Q: The target is a RES domain-containing protein: MICYRIAPKKHNDISSALTGLGGLYAMGRWHFIGKPVVYTASSRSLAMLERLVNDTTDILSTNLSVTTIQIPDDLRIKRLVASELPIAWDDHPYINDTQAIGSHWLNSLESAVLQVPSSLCHDEYNFLINPAHPDCNQIKCIDSKDFFYPNRLAIKL

The starting binder is a nanobody: EVQLVESGGGLVQPGGSLRLSCAASGRTFSLDGMGWFRQAPGQEREFVALIKSKDGFTDYSDSAKGRFTISRDNAKNTVYLQMNSLKPEDTGVYFCAAMLPGLEDDTYWGQGTQVTVSS

Backbone model:
């Protein structure tokens, strides 16, 4: 299957997109600080929306890239279902319960990939990748291209 | 922008205590949390403690649990790290960190304060 990541260009090329080093120094919806983790989206449009609504920096002027990530169809993916998540799982700022769930998954090494519901788009998904899992060596960044938000979007914001 | 100023580092004997302070200024109302990292010479910066902005939830590294306490004073935009039962292994530069909302890349750093634990 194919998923996508939009991130600052200097950390998001063919060689760096799957390192997840940002997780050492920042938290996200599904992890506490201190472990490598990669966040991806099921589509480029979802990845675009997630950067736009979650970032409070000058994201429209940042040098970004979009990477295409290939996950082999035979890899085990752990899947979370929205109906089984805490009531406030999609809140912002992030709640502790979702961060604990994802951090437990990282520590357990039960799979290289965790599928979670998107907080923005009902029935769409994010895929978290654990760089520490042995199966991660079968996951590949197959393309990296410069990305800029469309001018019409920048004007409206 | 967020600006972070650490203080309270110094030299202390093993078993002693120090209290670090980090004053945040600028655009602090949008932070997800604040915390502390440390770096020993020749090593990578490692996580020590975090306090979240929303609910004051705290998290600690394994080496800090039970010995260190992170707290905050919202009126002063200041976080503290109370370090008790200090060991030589705790020696390093302690950096305050402020986390913006985002996909793992948005952390602001202070300049660091030295903590040295030796007899």
């Amino acid at each position: 299957m194919i998923c996508y990541r939009i991130a600052p260009k200097k950390h998001n090329d063919i060689s760096s997109a799957l390192t997840g080093l940002g997780g050492l120094y920042a938290m996200g919806r599904w992890h506490f600080i201190g472990k490598p983790v990669v966040y991806t989206a099921s589509s480029r449009s979802l990845a675009m929306l997630e950067r736009l609504v979650n970032d409070t920096t000058d994201i429209l002027s940042t040098n970004l890239s979009v990477t295409t990530i290939q996950i082999p169809d035979d890899l085990r993916i752990k899947r979370l279902v929205a109906s089984e998540l805490p009531i406030a799982w999609d809140d912002h700022p992030y709640i502790n319960d979702t961060q604990a769930i994802g951090s437990h998954w990282l520590n357990s090494l039960e799979s290289a990939v965790l599928q979670v519901p998107s907080s923005l788009c009902h029935d769409e998904y994010n895929f978290l990748i654990n760089p520490a899992h042995p199966d991660c060596n079968q996951i590949k960044c197959i393309d990296s291209k410069d990305f800029f938000y469309p001018n019409r979007l920048a004007i409206k914001l | 922008e967020v600006q972070l100023v650490e203080s309270g580092g110094g030299l202390v004997q093993p078993g002693g205590s120090l209290r670090l302070s980090c004053a945040a200024s600028g655009r602090t109302f949008s932070l997800d949390g604040m915390g502390w990292f440390r770096q020993a010479p020749g090593q990578e910066r490692e996580f020590v403690a975090l306090i979240k902005s929303k609910d004051g939830f705290t998290d600690y590294s394994d080496s800090a649990k039970g010995r260190f306490t992170i707290s905050r004073d919202n009126a002063k935009n200041t976080v503290y790290l109370q370090m008790n039962s200090l060991k030589p292994e705790d020696t390093g530069v302690y950096f305050c960190a402020a986390m913006l909302p985002g996909l793992e890349d948005d952390t602001y750093w202070g300049q660091g304060t030295q903590v040295t634990v030796s007899s």

How does it sit on the target?

A: Structures and outcomes here are all computed predictions, not assay measurements. Numbering is sequential along each chain, with no antibody scheme.

The binder's Phe37, Phe47, Leu50 and Met99 gather around target Ile33, while its Phe37 and Trp109 rest against target Tyr25. In CDR2, Lys52 hydrogen-bonds to target Asn96, Gln99 and the Tyr94 backbone, and Lys54 pairs with target Asp91. In CDR3, Glu104 forms a salt bridge with target Arg5. Each round is compared with the best design so far, called the reference.

Q: The first round changes binder Pro101 to Gln, in CDR3, where the proline lies against target Thr56 and His92. How would you characterise the effect?

A: Neutral: predicted binding is about the same, so proline stays. The glutamine rests on target His92, Pro93 and Tyr94, apparently an even trade.

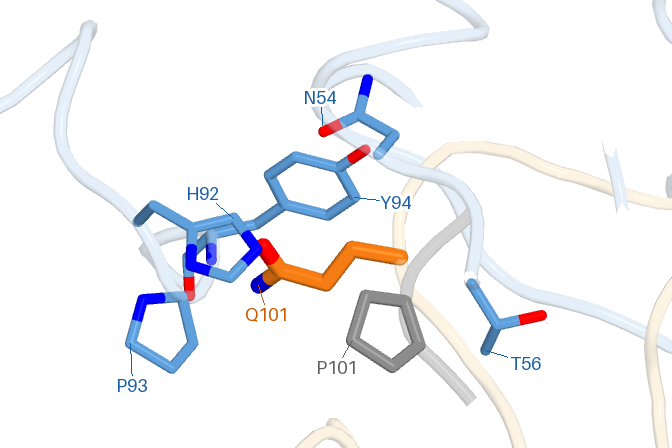
Pro101 to Gln, with the old side chain gray, the new one orange, and target Thr56, His92, Pro93 and Tyr94 blue. Only one of the repeated predictions is pictured each time, with dashes for its possible hydrogen bonds; the discussion ignores those that don't recur across predictions.

Q: Binder Lys54 has its salt bridge to target Asp91 and also leans on Pro93. What's the verdict on Lys54 to Arg?

A: Favourable: stronger binding is predicted, and Arg54 enters the reference. It keeps both contacts, hydrogen-bonds to the target's Pro93 backbone and reaches Ile95, though binder Pro101 leaves target Thr56. Arginine's broad guanidinium group probably lets it serve a carboxylate and a backbone carbonyl together.

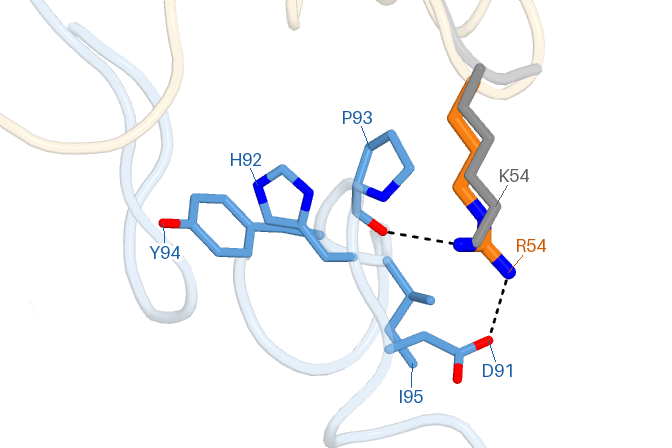
Lys54 to Arg, with target Asp91, Pro93 and Ile95.

Q: Met99, in CDR3, sits against target Ile33. Does Met99 to Ser make a tighter or a looser binder?

A: Far looser, by prediction, so methionine stays. Serine only grazes target Ala26 and Met27, and binder Leu50 loses a contact with Met27. The short, polar side chain likely leaves a gap in the hydrophobic cluster.

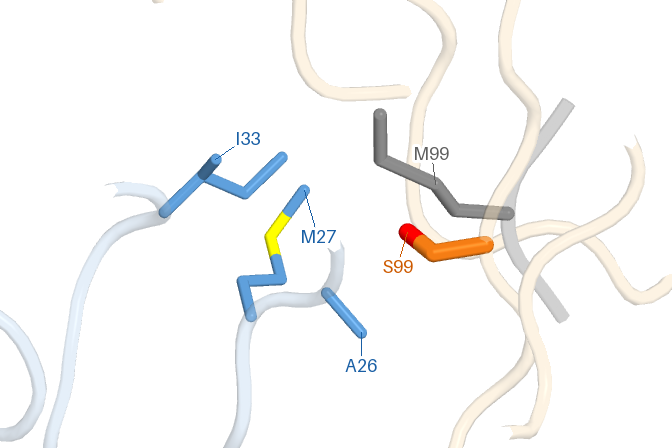
Met99 to Ser, with target Ala26, Met27 and Ile33.

Q: In the reference, Asp55 of CDR2 hydrogen-bonds to target Asn96. Does Asp55 to Phe favour or disfavour binding?

A: It strongly disfavours predicted binding and is dropped. The variant cannot be placed reliably, so its contacts are unknown. A phenyl ring cannot supply that hydrogen bond, which may contribute.

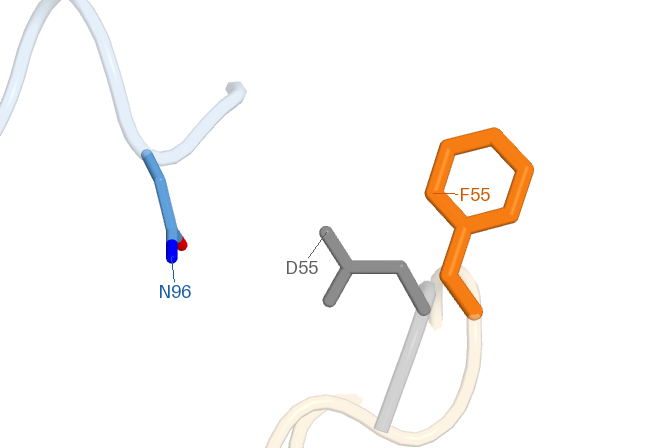
Asp55 to Phe, with target Asn96.

Q: Binder Lys52 touches target Met27, besides bonding to Asn96, Gln99 and the Tyr94 backbone. How would you categorise Lys52 to Thr?

A: Sharply affinity-reducing in the prediction, so lysine remains. Threonine keeps only the contact with target Met27. Binder Asp55 also loses its bond to target Asn96, while binder Asp32 gains one to target Tyr94. Threonine seems too short to sustain lysine's polar network.

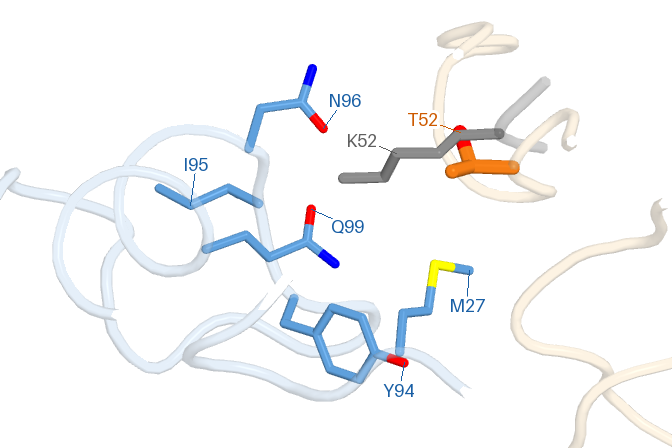
Lys52 to Thr, with target Met27, Tyr94, Asn96 and Gln99.

Q: Take the same lysine, with the same partners. After Lys52 to Phe, does the nanobody bind more or less avidly?

A: Much less avidly, the prediction suggests, and the reference stands. No dependable arrangement emerges. Phenylalanine offers bulk but no hydrogen-bond donor, so lysine's charged tip is plausibly what both replacements lack.

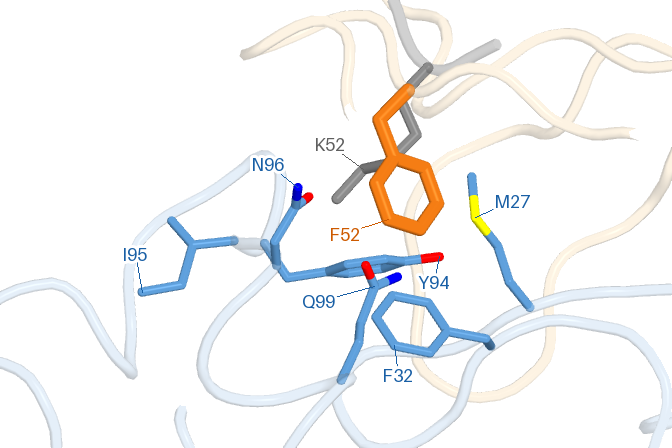
Lys52 to Phe, with target Met27, Phe32, Tyr94, Asn96 and Gln99.

Q: Leu50, in CDR2, nestles against target Met27 and Ile33. What is the effect of Leu50 to Arg?

A: Unfavourable: predicted binding suffers greatly, so leucine is kept. The variant's placement is uncertain, but a long, charged side chain probably fits poorly between these nonpolar neighbours.

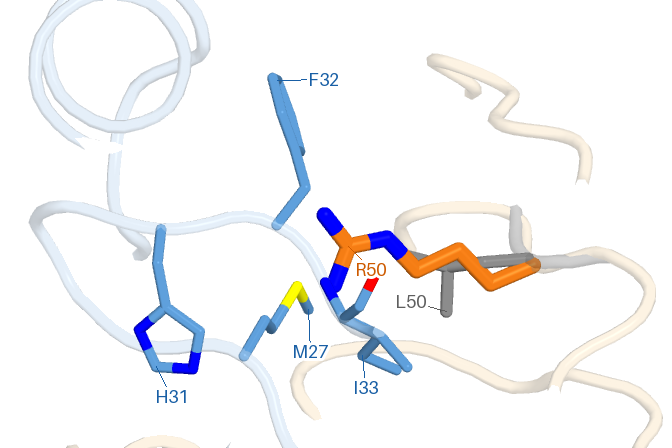
Leu50 to Arg, with the variant laid onto the earlier design's pose beside target Met27, His31, Phe32 and Ile33.

Q: Return to binder Asp55 and its bond to target Asn96. What's the verdict on Asp55 to Pro?

A: Unfavourable: much weaker binding is expected, and the mutation is discarded. Proline makes no lasting target contact. Binder Arg54, Phe57 and Pro101 lose target Ile95, Phe32 and His92 respectively, although binder Asp32 picks up Tyr94 on the target. Such scattered losses suggest that proline's rigid backbone distorts the loop and shifts the fit.

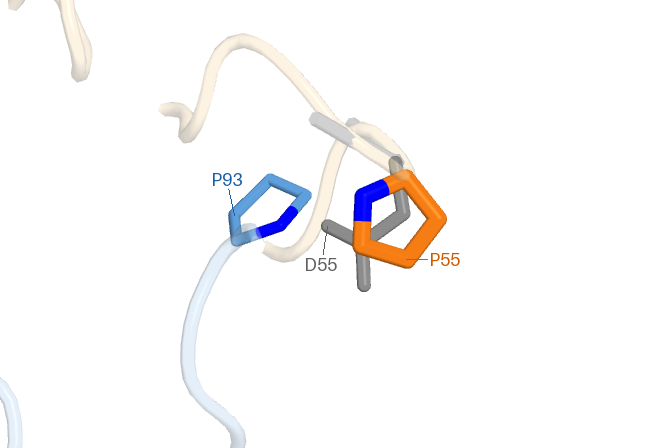
Asp55 to Pro, with the old binder laid onto the new pose beside target Pro93.

Q: Binder Asp55 to Asn puts an amide in place of the acid that bonds to target Asn96. Tighter or looser than the reference?

A: Much looser, as modelled, so aspartate stays. There is no trustworthy pose to inspect. Because asparagine is similar in size and can also hydrogen-bond, the carboxylate itself may matter, either at the interface or in shaping the loop.

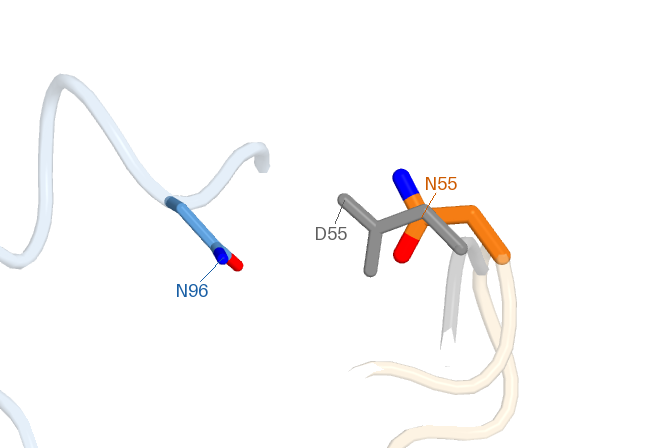
Asp55 to Asn, with target Asn96.

Q: Phe57, in CDR2, lies on target Phe32 and Asn96. Does Phe57 to Leu favour or disfavour binding?

A: It is predicted to do neither, and phenylalanine is retained. Leucine just brushes target Asn96. Binder Lys52 loses its bond to the target's Tyr94 backbone, and binder Asp55 its bond to Asn96. In possible compensation, binder Arg27 bonds to the target's Thr56 backbone and binder Asp32 engages target Tyr94.

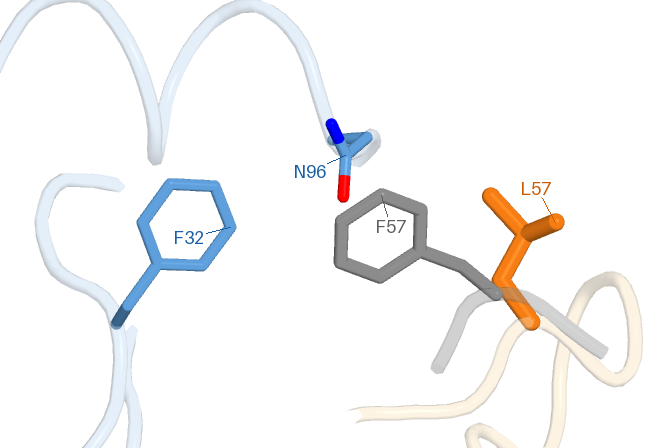
Phe57 to Leu, with target Phe32 and Asn96.

Q: Leu100, in CDR3, has no consistent partner on the target. Which category fits Leu100 to Pro?

A: Affinity-neutral, as computed, so the reference is unchanged. Proline finds no regular partner either. Binder Thr107 loses its bond to the target's Tyr25 backbone, at little apparent cost.

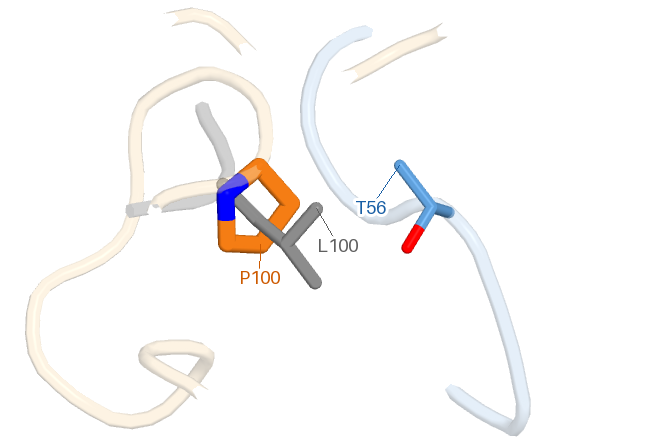
Leu100 to Pro, with target Thr56.

Q: Asp105, also in CDR3, touches target Pro8 and forms a salt bridge with Lys10. After Asp105 to Gly, is binding more or less avid?

A: More avid, according to the prediction, and Gly105 joins Arg54 in the reference. Glycine gives up those contacts and only skims target Ala26 and Met27. Elsewhere, binder Met99 reaches target Met27, the binder's Gly102 backbone bonds to target Tyr94, and binder Leu103 meets target Glu50, while binder Pro101 eases off target His92. Glycine's flexibility may let the loop settle in a way that outweighs the salt bridge.

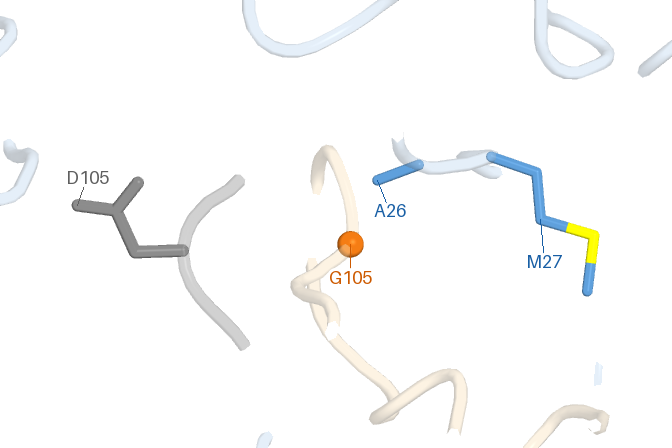
Asp105 to Gly, with the old binder laid onto the new pose beside target Ala26 and Met27.

Q: Next door, binder Asp106 makes only glancing contact with target Ala26. Characterise the effect of Asp106 to Met.

A: Neutral: computed binding is essentially unaltered, so aspartate remains. Methionine merely grazes target Ala26 and Thr57. Binder Leu103 gains target Arg51, while binder Leu50 loses target Met27. The position seems too peripheral for a hydrophobic side chain to add much.

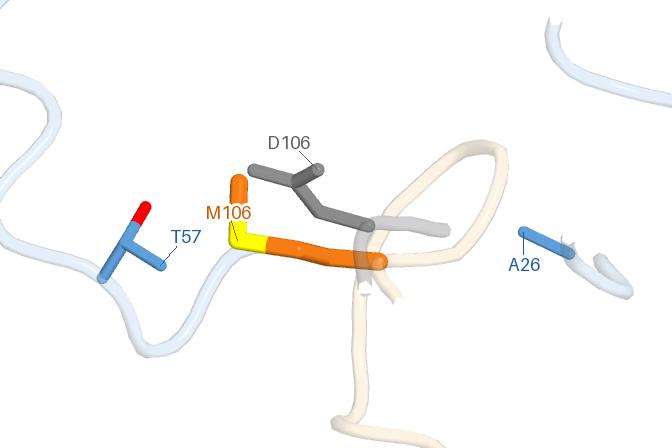
Asp106 to Met, with target Ala26 and Thr57.

Q: Binder Pro101 now only brushes target Asn54 and His92. What's the verdict on Pro101 to Thr?

A: Unfavourable: predicted binding is weaker, and proline is kept. Threonine rests on target His92 and Tyr94, and its backbone bonds to Thr56. Binder Asp32 and Leu103 gain target Met27 and Arg51 respectively, but binder Leu50, Arg54 and Leu103 lose their packing against target Met27, Pro93 and Tyr39. Those losses may outweigh the gains, though the contacts don't settle it.

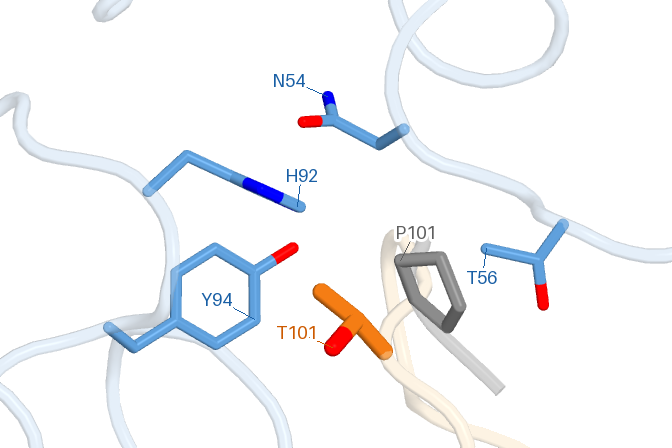
Pro101 to Thr, with target Asn54, Thr56, His92 and Tyr94.

Q: Binder Leu100 still lacks a stable target contact. Is the Leu100 to Met variant tighter or looser?

A: Neither; modelled affinity roughly matches the reference, which stands. Methionine scarcely reaches target Thr56. As with proline there, the side chain appears to contribute little to the interface.

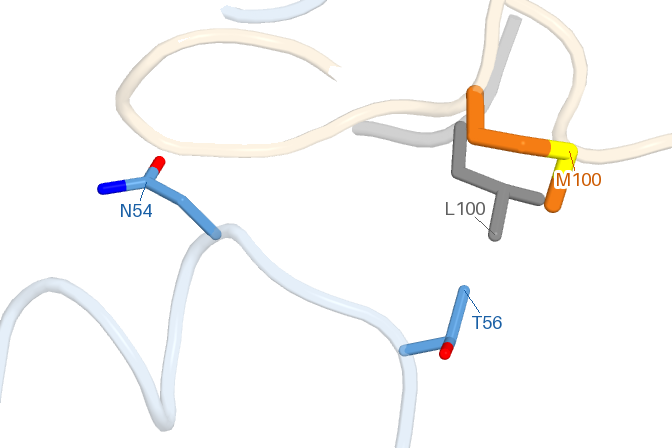
Leu100 to Met, with target Asn54 and Thr56.

Q: Gly33, in CDR1, lightly touches target Met27. Does Gly33 to Ser favour or disfavour binding?

A: It heavily disfavours binding in the prediction, so glycine stays. Serine has no persistent target contact, binder Lys52 loses its bond to the target's Tyr94 backbone, and binder Met99 loses target Met27. Perhaps even a small side chain crowds its neighbours or alters the backbone here.

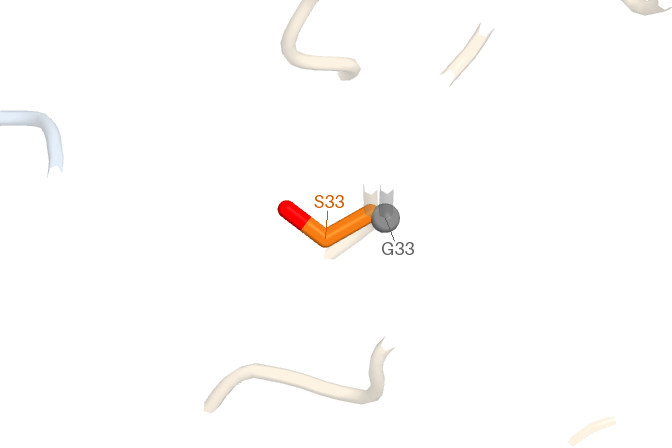
Gly33 to Ser, with the old binder laid onto the new pose and no target residue close enough to draw.

Q: Asp32, in CDR1, sits at the fringe of target Met27, His92, Pro93 and Tyr94. How would you categorise Asp32 to Ile?

A: Affinity-enhancing, by prediction, and Ile32 is carried forward. It settles against target Met27, Pro93 and Tyr94, a largely nonpolar patch that probably suits a branched hydrocarbon better than a carboxylate. Binder Pro101 regains target His92, and binder Leu103 meets target Arg29, adding a bond between their backbones. Binder Leu50 loses target Met27, and binder Lys52 its bond to the target's Tyr94 backbone, so neither contact looks essential.

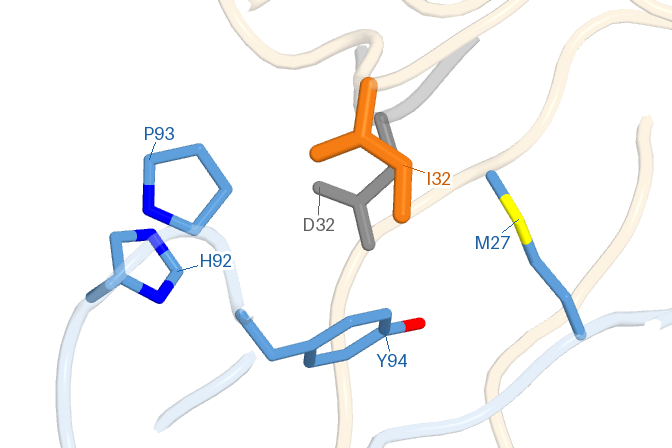
Asp32 to Ile, with target Met27, His92, Pro93 and Tyr94.

Q: Which design comes out best overall?

A: The one combining Lys54 to Arg, Asp105 to Gly and Asp32 to Ile. It is predicted to bind far better than the start, with a confidently modelled interface.

Its sequence is: EVQLVESGGGLVQPGGSLRLSCAASGRTFSLIGMGWFRQAPGQEREFVALIKSRDGFTDYSDSAKGRFTISRDNAKNTVYLQMNSLKPEDTGVYFCAAMLPGLEGDTYWGQGTQVTVSS

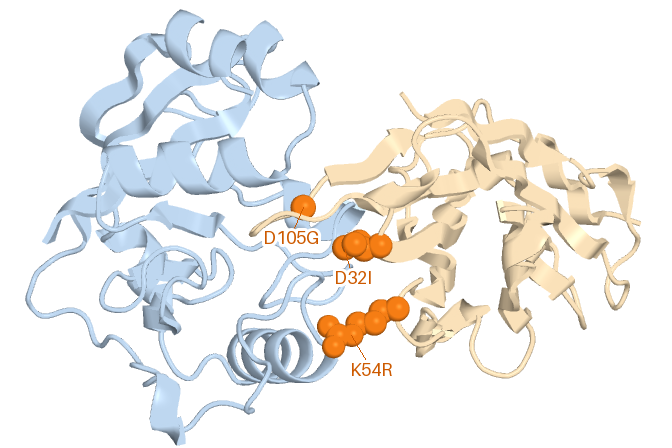
The whole final complex, with the target pale blue, the binder pale orange and the side chains that differ from the start as orange spheres.

Q: What does this target want from a binder?

A: The predictions favour a specific polar arrangement in CDR2: Lys52 reaching target Asn96 and Gln99, Asp55 bonding to target Asn96, and Arg54 spanning target Asp91 and the Pro93 backbone.

Beside it they favour hydrophobic cover, with binder Leu50 and Met99 on target Ile33, and binder Ile32 on target Met27, Pro93 and Tyr94. The framework's Phe37, Phe47 and Trp109 extend that cover over target Ile33 and Tyr25, although no round tests them.

In CDR3, glycine is preferred to aspartate at 105, probably for flexibility. Binder Leu103 lies among target Arg29, Tyr39, Glu50 and Asn126, and binder Glu104 pairs with target Arg5 and Arg51; these two are also untested. The replacements tried at binder positions 57, 100 and 106 change little, and position 101 tolerates glutamine but fares worse with threonine.

The predictions argue against replacing the binder's Lys52 or Asp55, even with asparagine for the latter, and against putting a long, charged side chain at 50, a small polar one at 99, or even serine in place of Gly33.